# Nanobody mutations against a putative acyl-CoA thioester hydrolase

The target is a putative acyl-CoA thioester hydrolase from bacteria, possibly one domain of a larger protein. The binder is a nanobody (VHH).

Target sequence: MNPPEKVALPTDQELVLKVIPMPADCNANGDIFGGWVMAQVDLAGAVLPARLVRGRMATVAVNEFIFKQPVKVGDLLSFFSRITRVGRTSITVQVEVFAERFSNQGEFIKVTEARLTYVAIDADGKPTPVPER

Starting nanobody: EVKLVESGGGLVQPGGSLRLSCAASGFTFSDYEMGWYRQTPGKQRDLVADIDKDGDTYYGDSVKGRFTISRDNTKNTVYLQMNSLKPEDTAVYYCAADKNSYGIYDYWGQGTQVTVSS

The predicted pose of the binder on its target:
């Protein structure tokens, strides 16, 4: 297998989460658990929608989720996000995740990309309009 | 197979009017929330207007009072009447269908260009 290609970090997206996975985040094989990565992506994806909603939200869809490269213990993960759609009650975001490997500091590879949809909800959990400014 | 086909776009002068149509097939139209979105290059798609299965409507701030969304369940068609058009309304307009009322909108048309310029 060829080594992953180095990439530039995006300039059209906001850095919303930076995290280093730890041994406790591994599965039984010593690999970073994909479910852990998905949880971080959900946290990262909610950052921009939360600023618009300024209230309760729920994740209603993971529209697309692609693992491109394995995540390793000690990777410095940077999560970039942008809003791709603002609807009546919902907001869709793109999240891209880049790893800086411990052995290759200063070099970035893209490990994950995803598209997620969040909905503004009221106290009863029912969809409610995204506040107008 | 779900299809949403927009029509009615074109070039119009500021202050003019245009009516967009979206013909839908491949699903039970009367059970779906329908929406019009617009997008300029490099920007997000923003809601223009939305109409639920009961006919209740919602409009984006920039189009309130100028645009009217309506639906005809007998023709499986949703419409956007656009009046008092401004250059800022220039965009590609997309029809979208929401299957479960969660605002996911997995079904989209190909878009129709609206250009407002003198």
């Amino acid at each position: 297998m060829n080594p992953p290609e180095k990439v530039a970090l995006p300039t059209d997206q906001e850095l919303v989460l930076k995290v280093i996975p730890m041994p406790a985040d591994c599965n039984a094989n010593g690999d970073i658990f994909g479910g852990w990565v998905m949880a971080q992506v959900d946290l990262a994806g909610a950052v921009l929608p939360a600023r618009l909603v300024r209230g309760r939200m729920a994740t209603v869809a993971v529209n697309e989720f692609i693992f491109k490269q394995p995540v390793k213990v000690g990777d410095l993960l940077s999560f970039f996000s942008r809003i791709t759609r603002v609807g009546r009650t919902s907001i869709t975001v793109q999240v891209e995740v880049f790893a800086e490997r411990f052995s290759n500091q200063g070099e970035f590879i893209k490990v994950t990309e995803a598209r997620l949809t969040y909905v503004a909800i009221d106290a009863d959990g029912k969809p409610t309009p995204v506040p107008e400014r | 197979e779900v299809k949403l086909v927009e029509s009615g776009g074109g070039l119009v002068q500021p202050g003019g009017s245009l009516r967009l149509s979206c013909a839908a097939s491949g699903f039970t139209f009367s059970d779906y929330e329908m929406g019009w979105y617009r997008q300029t290059p490099g920007k997000q798609r923003d809601l223009v207007a939305d109409i639920d299965k009961d006919g209740d409507t919602y409009y984006g701030d920039s189009v309130k009072g100028r645009f009217t969304i309506s639906r005809d369940n007998t023709k499986n068609t949703v419409y956007l009447q656009m009046n008092s058009l401004k250059p800022e309304d220039t965009a590609v307009y997309y029809c979208a269908a929401d299957k479960n009322s969660y605002g996911i909108y997995d079904y989209w048309g190909q878009g129709t260009q609206v250009t407002v310029s003198s």

Numbering runs sequentially along each chain, without an antibody scheme. The site centres on a target strand from Ile83 to Val86, the following Gly87–Arg88–Thr89 loop, and Ser90. It extends to strand residues Val60, Ala61, Asn63 and Thr117, and to loop residues Pro129 and Glu132.

All structures and binding effects here are computed rather than measured. Each variant is made from, and compared with, the best design so far, called the reference.

## E33T

Binder Glu33, in CDR1, forms a salt bridge with target Arg88. With threonine in its place, the variant is predicted to bind more weakly, and the starting design remains the reference. No reliable pose emerges, but a short, neutral side chain presumably gives up the attraction to the arginine.

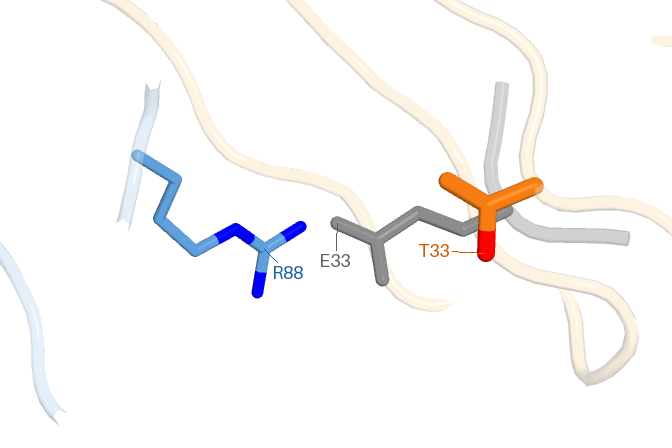
E33T beside target Arg88, with the old side chain in gray, the new one in orange and the target in blue. Throughout, dashed lines are the polar contacts of just the one model drawn; only those that persist from model to model count as bonds in the text.

## G103D

In CDR3, binder Gly103 hydrogen-bonds through its backbone to target Arg85 and Ser90. The aspartate variant is predicted to bind much more weakly and is set aside. Its placement on the target is uncertain, so contacts cannot explain the loss in this sequence background.

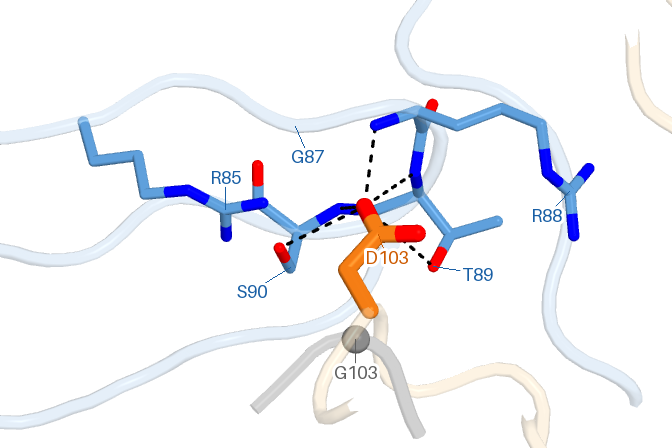
G103D with target Arg85, Gly87, Arg88, Thr89 and Ser90.

## N100S

Binder Asn100, also in CDR3, has no stable contact with the target. Shortening it to serine gives a variant that is predicted to bind more tightly, and this becomes the reference.

Ser100 makes no lasting contact either, although framework Gln44 now rests against target Val86. The effect may be indirect, perhaps through the shape of CDR3, but the contacts do not establish a cause.

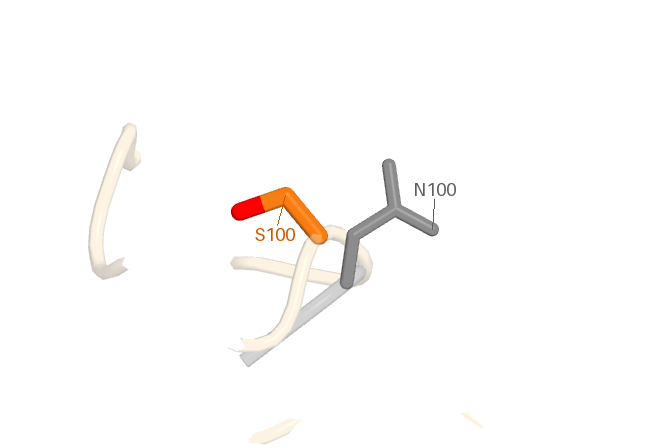
N100S, with no target residue near enough to draw.

## Y58D

Binder Tyr58, in CDR2, lies against target Arg88. When it becomes aspartate, the nanobody is predicted to bind far more weakly, so tyrosine stays. The variant has no dependable pose. An acid might seem a natural partner for arginine, but aspartate probably lacks the reach and broad surface of the ring.

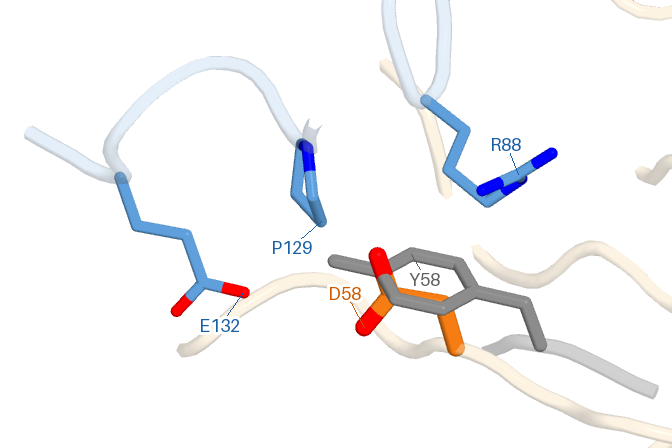
Y58D with target Arg88, Pro129 and Glu132.

## D50Y

This mutation puts tyrosine in place of binder Asp50, a CDR2 residue salt-bridged to target Arg88. The variant is predicted to bind much more weakly and is dropped. Its geometry is unresolved, leaving both the lost charge and the added bulk as plausible causes.

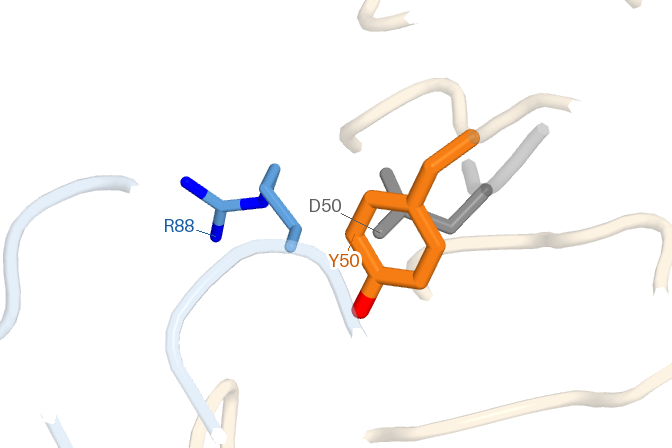
D50Y next to target Arg88.

## E33Q

Glutamine keeps roughly the shape of binder Glu33 but removes the charge that pairs with target Arg88. Compared with the reference, which stays, this variant is predicted to bind far more weakly. Although it has no trustworthy pose, the result suggests that length and hydrogen bonding cannot replace the charge in this background.

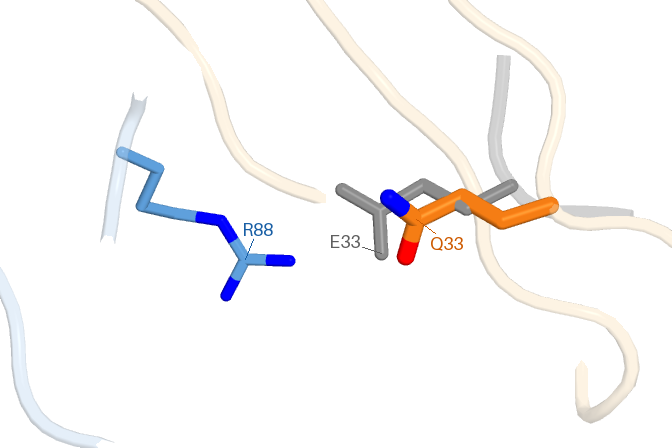
E33Q next to target Arg88.

## D50T

Here binder Asp50, the other acidic partner of target Arg88, becomes threonine. The resulting nanobody is predicted to bind much more weakly, and aspartate is retained. No clear binding arrangement is found. Since a small neutral residue and a large one both fare badly, the missing salt bridge is a likelier cause than crowding.

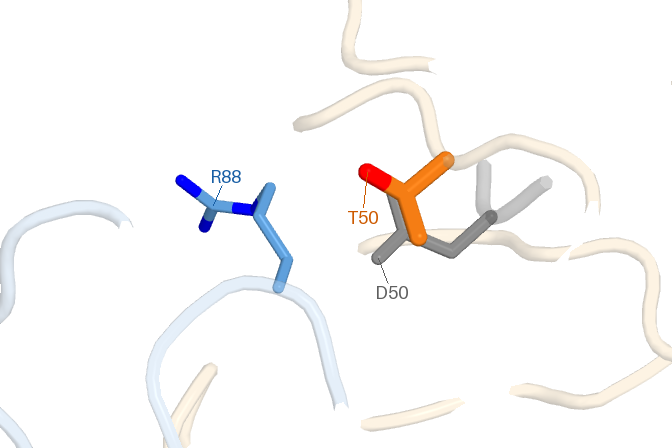
D50T beside target Arg88.

## G103L

Leucine adds a branched hydrophobic side chain at binder Gly103, whose backbone bonds to target Arg85 and Ser90. This variant is predicted to bind far more weakly and is not carried forward.

Leu103 holds no steady contact with the target. Binder Glu33 also loses its salt bridge to target Arg88, and binder Arg45 no longer lies against target Arg85. A bulky nonpolar group probably fits this polar spot poorly and shifts the surrounding interface.

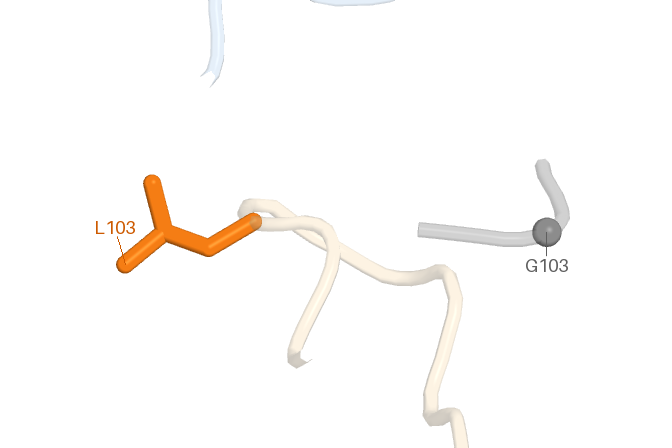
G103L, with the old binder laid onto the new pose and no target residue close enough to draw.

## I104F

Binder Ile104, in CDR3, sits against target Ala61. With phenylalanine there, the design is predicted to bind much more weakly, so the reference stands. The new contacts cannot be assigned with confidence. Both residues are hydrophobic, which suggests that size or shape matters on this strand surface.

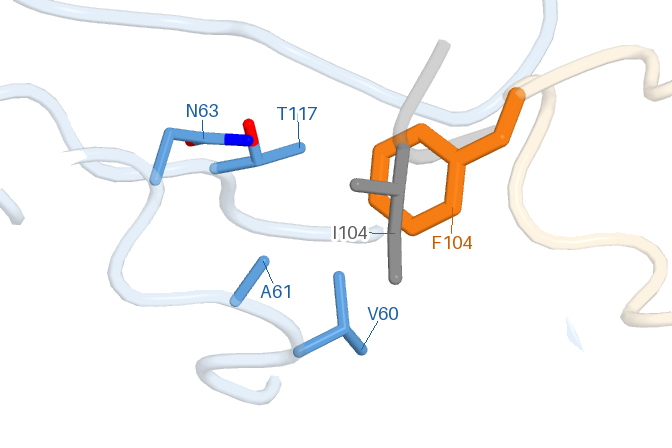
I104F with target Val60, Ala61, Asn63 and Thr117.

## Y102F

This mutation removes the hydroxyl from binder Tyr102, a CDR3 residue touching target Val60 and Pro127. Predicted binding is essentially unchanged, and the reference keeps tyrosine.

Phe102 touches the same residues, while a salt bridge appears elsewhere between binder Asp46 and target Arg133 without a clear benefit. The ring seems sufficient for this nonpolar patch.

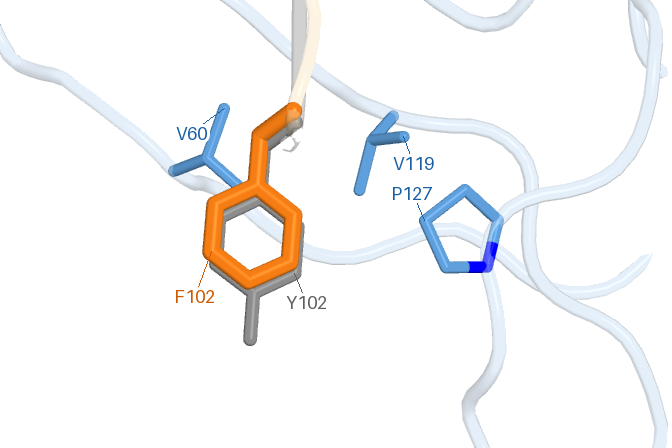
Y102F with target Val60, Val119 and Pro127.

## Y58M

Methionine replaces the binder Tyr58 ring that rests on target Arg88. The variant is predicted to bind far more weakly and is discarded. It settles into no convincing pose. Taken with Y58D, this suggests a need for tyrosine's flat ring, perhaps for a cation–π interaction that a flexible chain cannot provide.

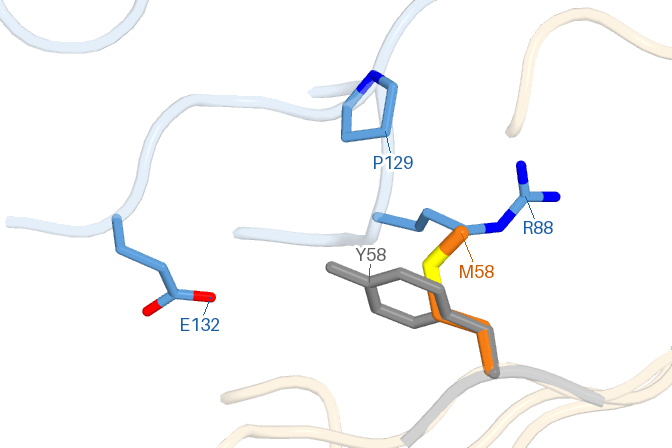
The Y58M variant laid onto the earlier design's pose, with target Arg88, Pro129 and Glu132.

## E33P

Binder Glu33, paired with target Arg88, is changed to proline. This nanobody is predicted to bind much more weakly, so glutamate remains. Its position on the target is unclear. Proline removes the charge and restricts the backbone, and either could contribute.

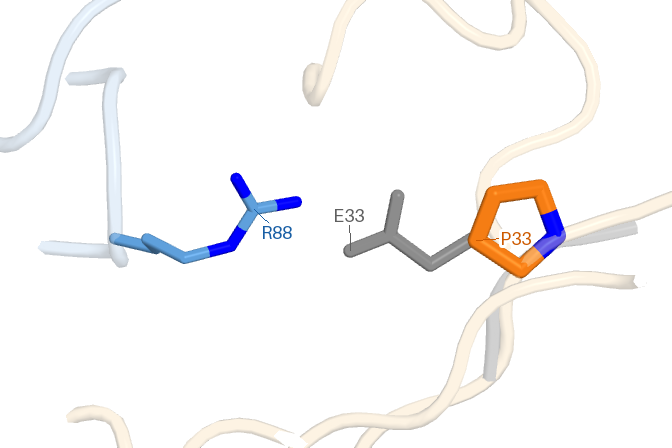
The E33P variant laid onto the earlier design's pose, with target Arg88.

## Y102T

Threonine puts a small, branched side chain where binder Tyr102 meets target Val60 and Pro127. With this mutation the design is predicted to bind far more weakly, and it is not kept. There is no reliable pose to inspect, but the contrast with phenylalanine points to lost ring surface.

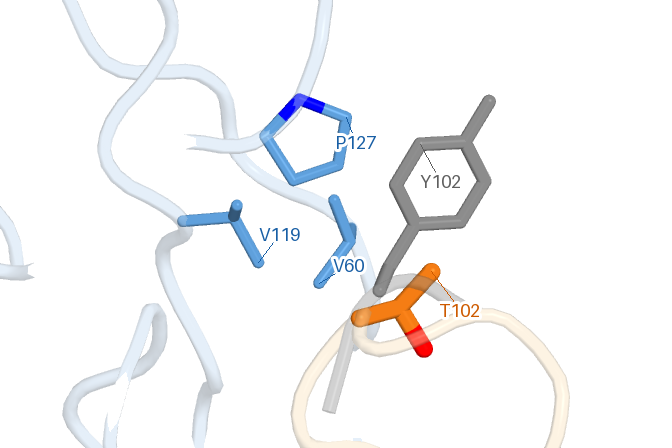
Y102T with target Val60, Val119 and Pro127.

## S101D

Binder Ser101, in CDR3, only grazes target Pro127. The aspartate variant is predicted to bind much more weakly, leaving the reference unchanged. Its pose is uncertain, and so slight an original contact does not explain the loss. A charge may be unwelcome beside the nonpolar proline, or it may reshape CDR3.

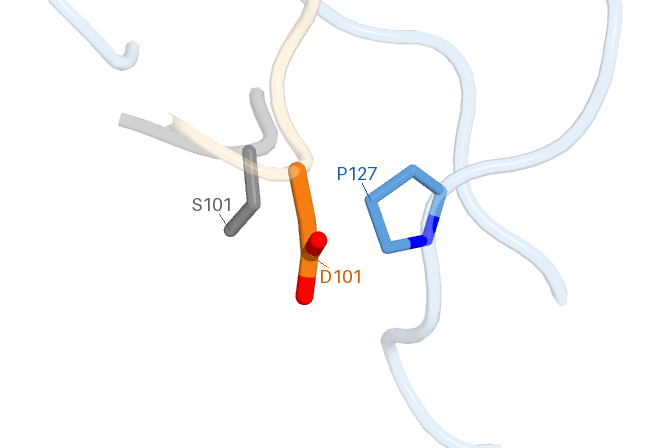
S101D near target Pro127.

## G103D in the Ser100 background

Aspartate again replaces binder Gly103, with its backbone bonds to target Arg85 and Ser90, this time in a reference carrying N100S. The variant is predicted to bind more tightly and becomes the new reference.

Asp103 keeps those backbone bonds and adds a salt bridge to target Arg85. It also hydrogen-bonds to the backbone of target Arg88, Thr89 and Ser90 and to the Thr89 and Ser90 side chains, while nestling against Ser90. A compact carboxylate probably suits this loop because it can accept hydrogen bonds from both backbone amides and hydroxyls.

The earlier G103D variant differs only at position 100, so the predicted benefit depends on that residue. Ser100 may let CDR3 present the aspartate favorably, though the contacts do not show how.

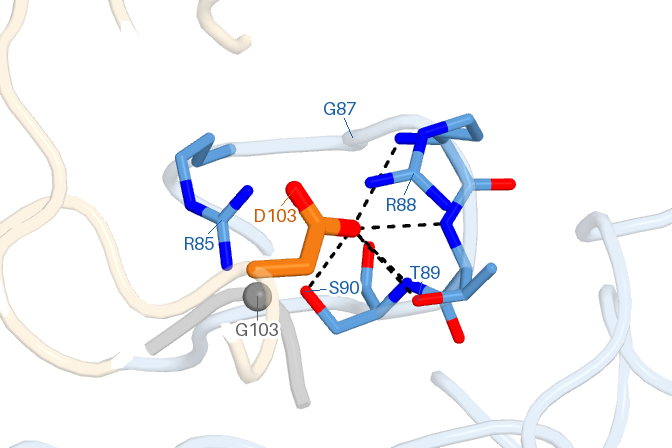
G103D among target Arg85, Gly87, Arg88, Thr89 and Ser90.

## E33Y

In the reference carrying Ser100 and Asp103, tyrosine replaces binder Glu33, still salt-bridged to target Arg88. The variant is predicted to bind about as tightly, and glutamate is kept.

Tyr33 only brushes Arg88, while binder Asp103 now presses against that arginine. Asp103 may make the Glu33 charge less necessary, or tyrosine may partly compensate for it. The other mutations at position 33 lack Asp103, so these explanations cannot be separated.

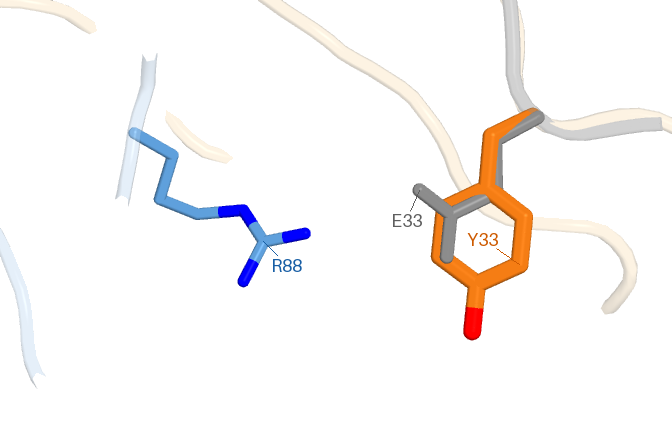
E33Y beside target Arg88.

## I104P

Binder Ile104 now contacts both Val60 and Ala61 of the target. Changed to proline, it yields a variant that is predicted to bind far more weakly and is not adopted. No well-defined pose results. Proline probably sacrifices hydrophobic contact and may distort the backbone next to binder Asp103.

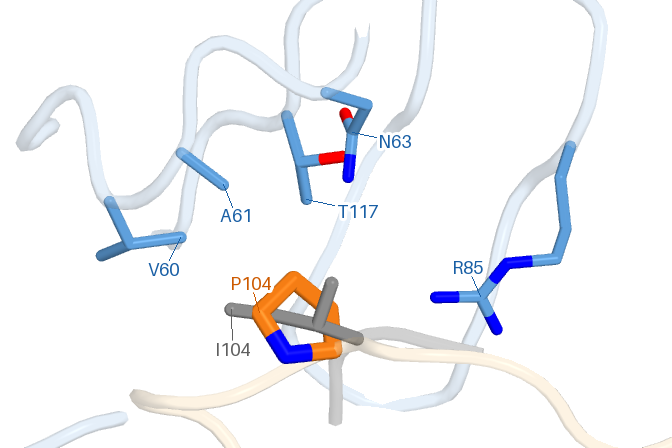
I104P with target Val60, Ala61, Asn63, Arg85 and Thr117.

## The final design: N100S and G103D

The best design overall carries N100S and G103D. It is predicted to bind much more tightly than the starting nanobody, with moderate confidence in the modelled interface.

Final sequence: EVKLVESGGGLVQPGGSLRLSCAASGFTFSDYEMGWYRQTPGKQRDLVADIDKDGDTYYGDSVKGRFTISRDNTKNTVYLQMNSLKPEDTAVYYCAADKSSYDIYDYWGQGTQVTVSS

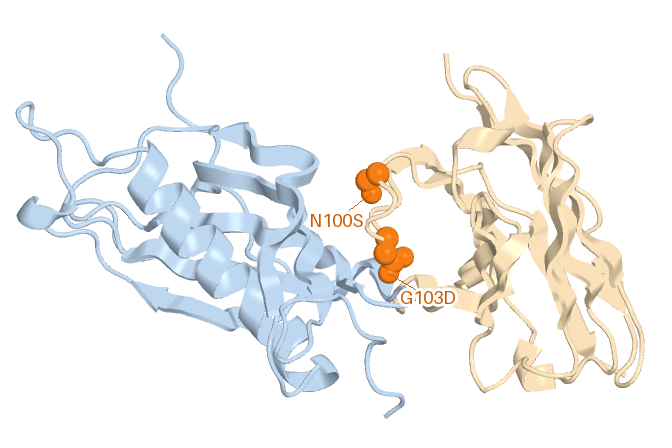
The final complex, with the target in pale blue, the binder in pale orange and the N100S and G103D side chains as orange spheres.

## What this target wants from a binder

The predictions favor acidic and aromatic side chains around target Arg85 and Arg88. Binder Asp50 and Tyr58 engage Arg88, and neither tolerates the replacements tried. Glu33 is the safest choice at its position, although tyrosine is comparable in the Asp103 background. Asp103 pairs with target Arg85 and bonds to the adjoining loop, but is favored only together with Ser100.

Near target Val60, Ala61 and Pro127, the predictions favor an aromatic ring at binder position 102 and isoleucine at 104. The framework also carries part of the modelled interface, untested by mutation: binder Arg45 and Leu47 form backbone hydrogen bonds with the target strand, while Tyr37 and Trp108 lie against target Arg85.

The computed results argue against neutralizing binder Asp50, removing the rings at 58 or 102, and placing leucine at 103 or phenylalanine or proline at 104. Negative charge also needs precise placement, since aspartate at 58 or 101 is predicted to weaken binding greatly.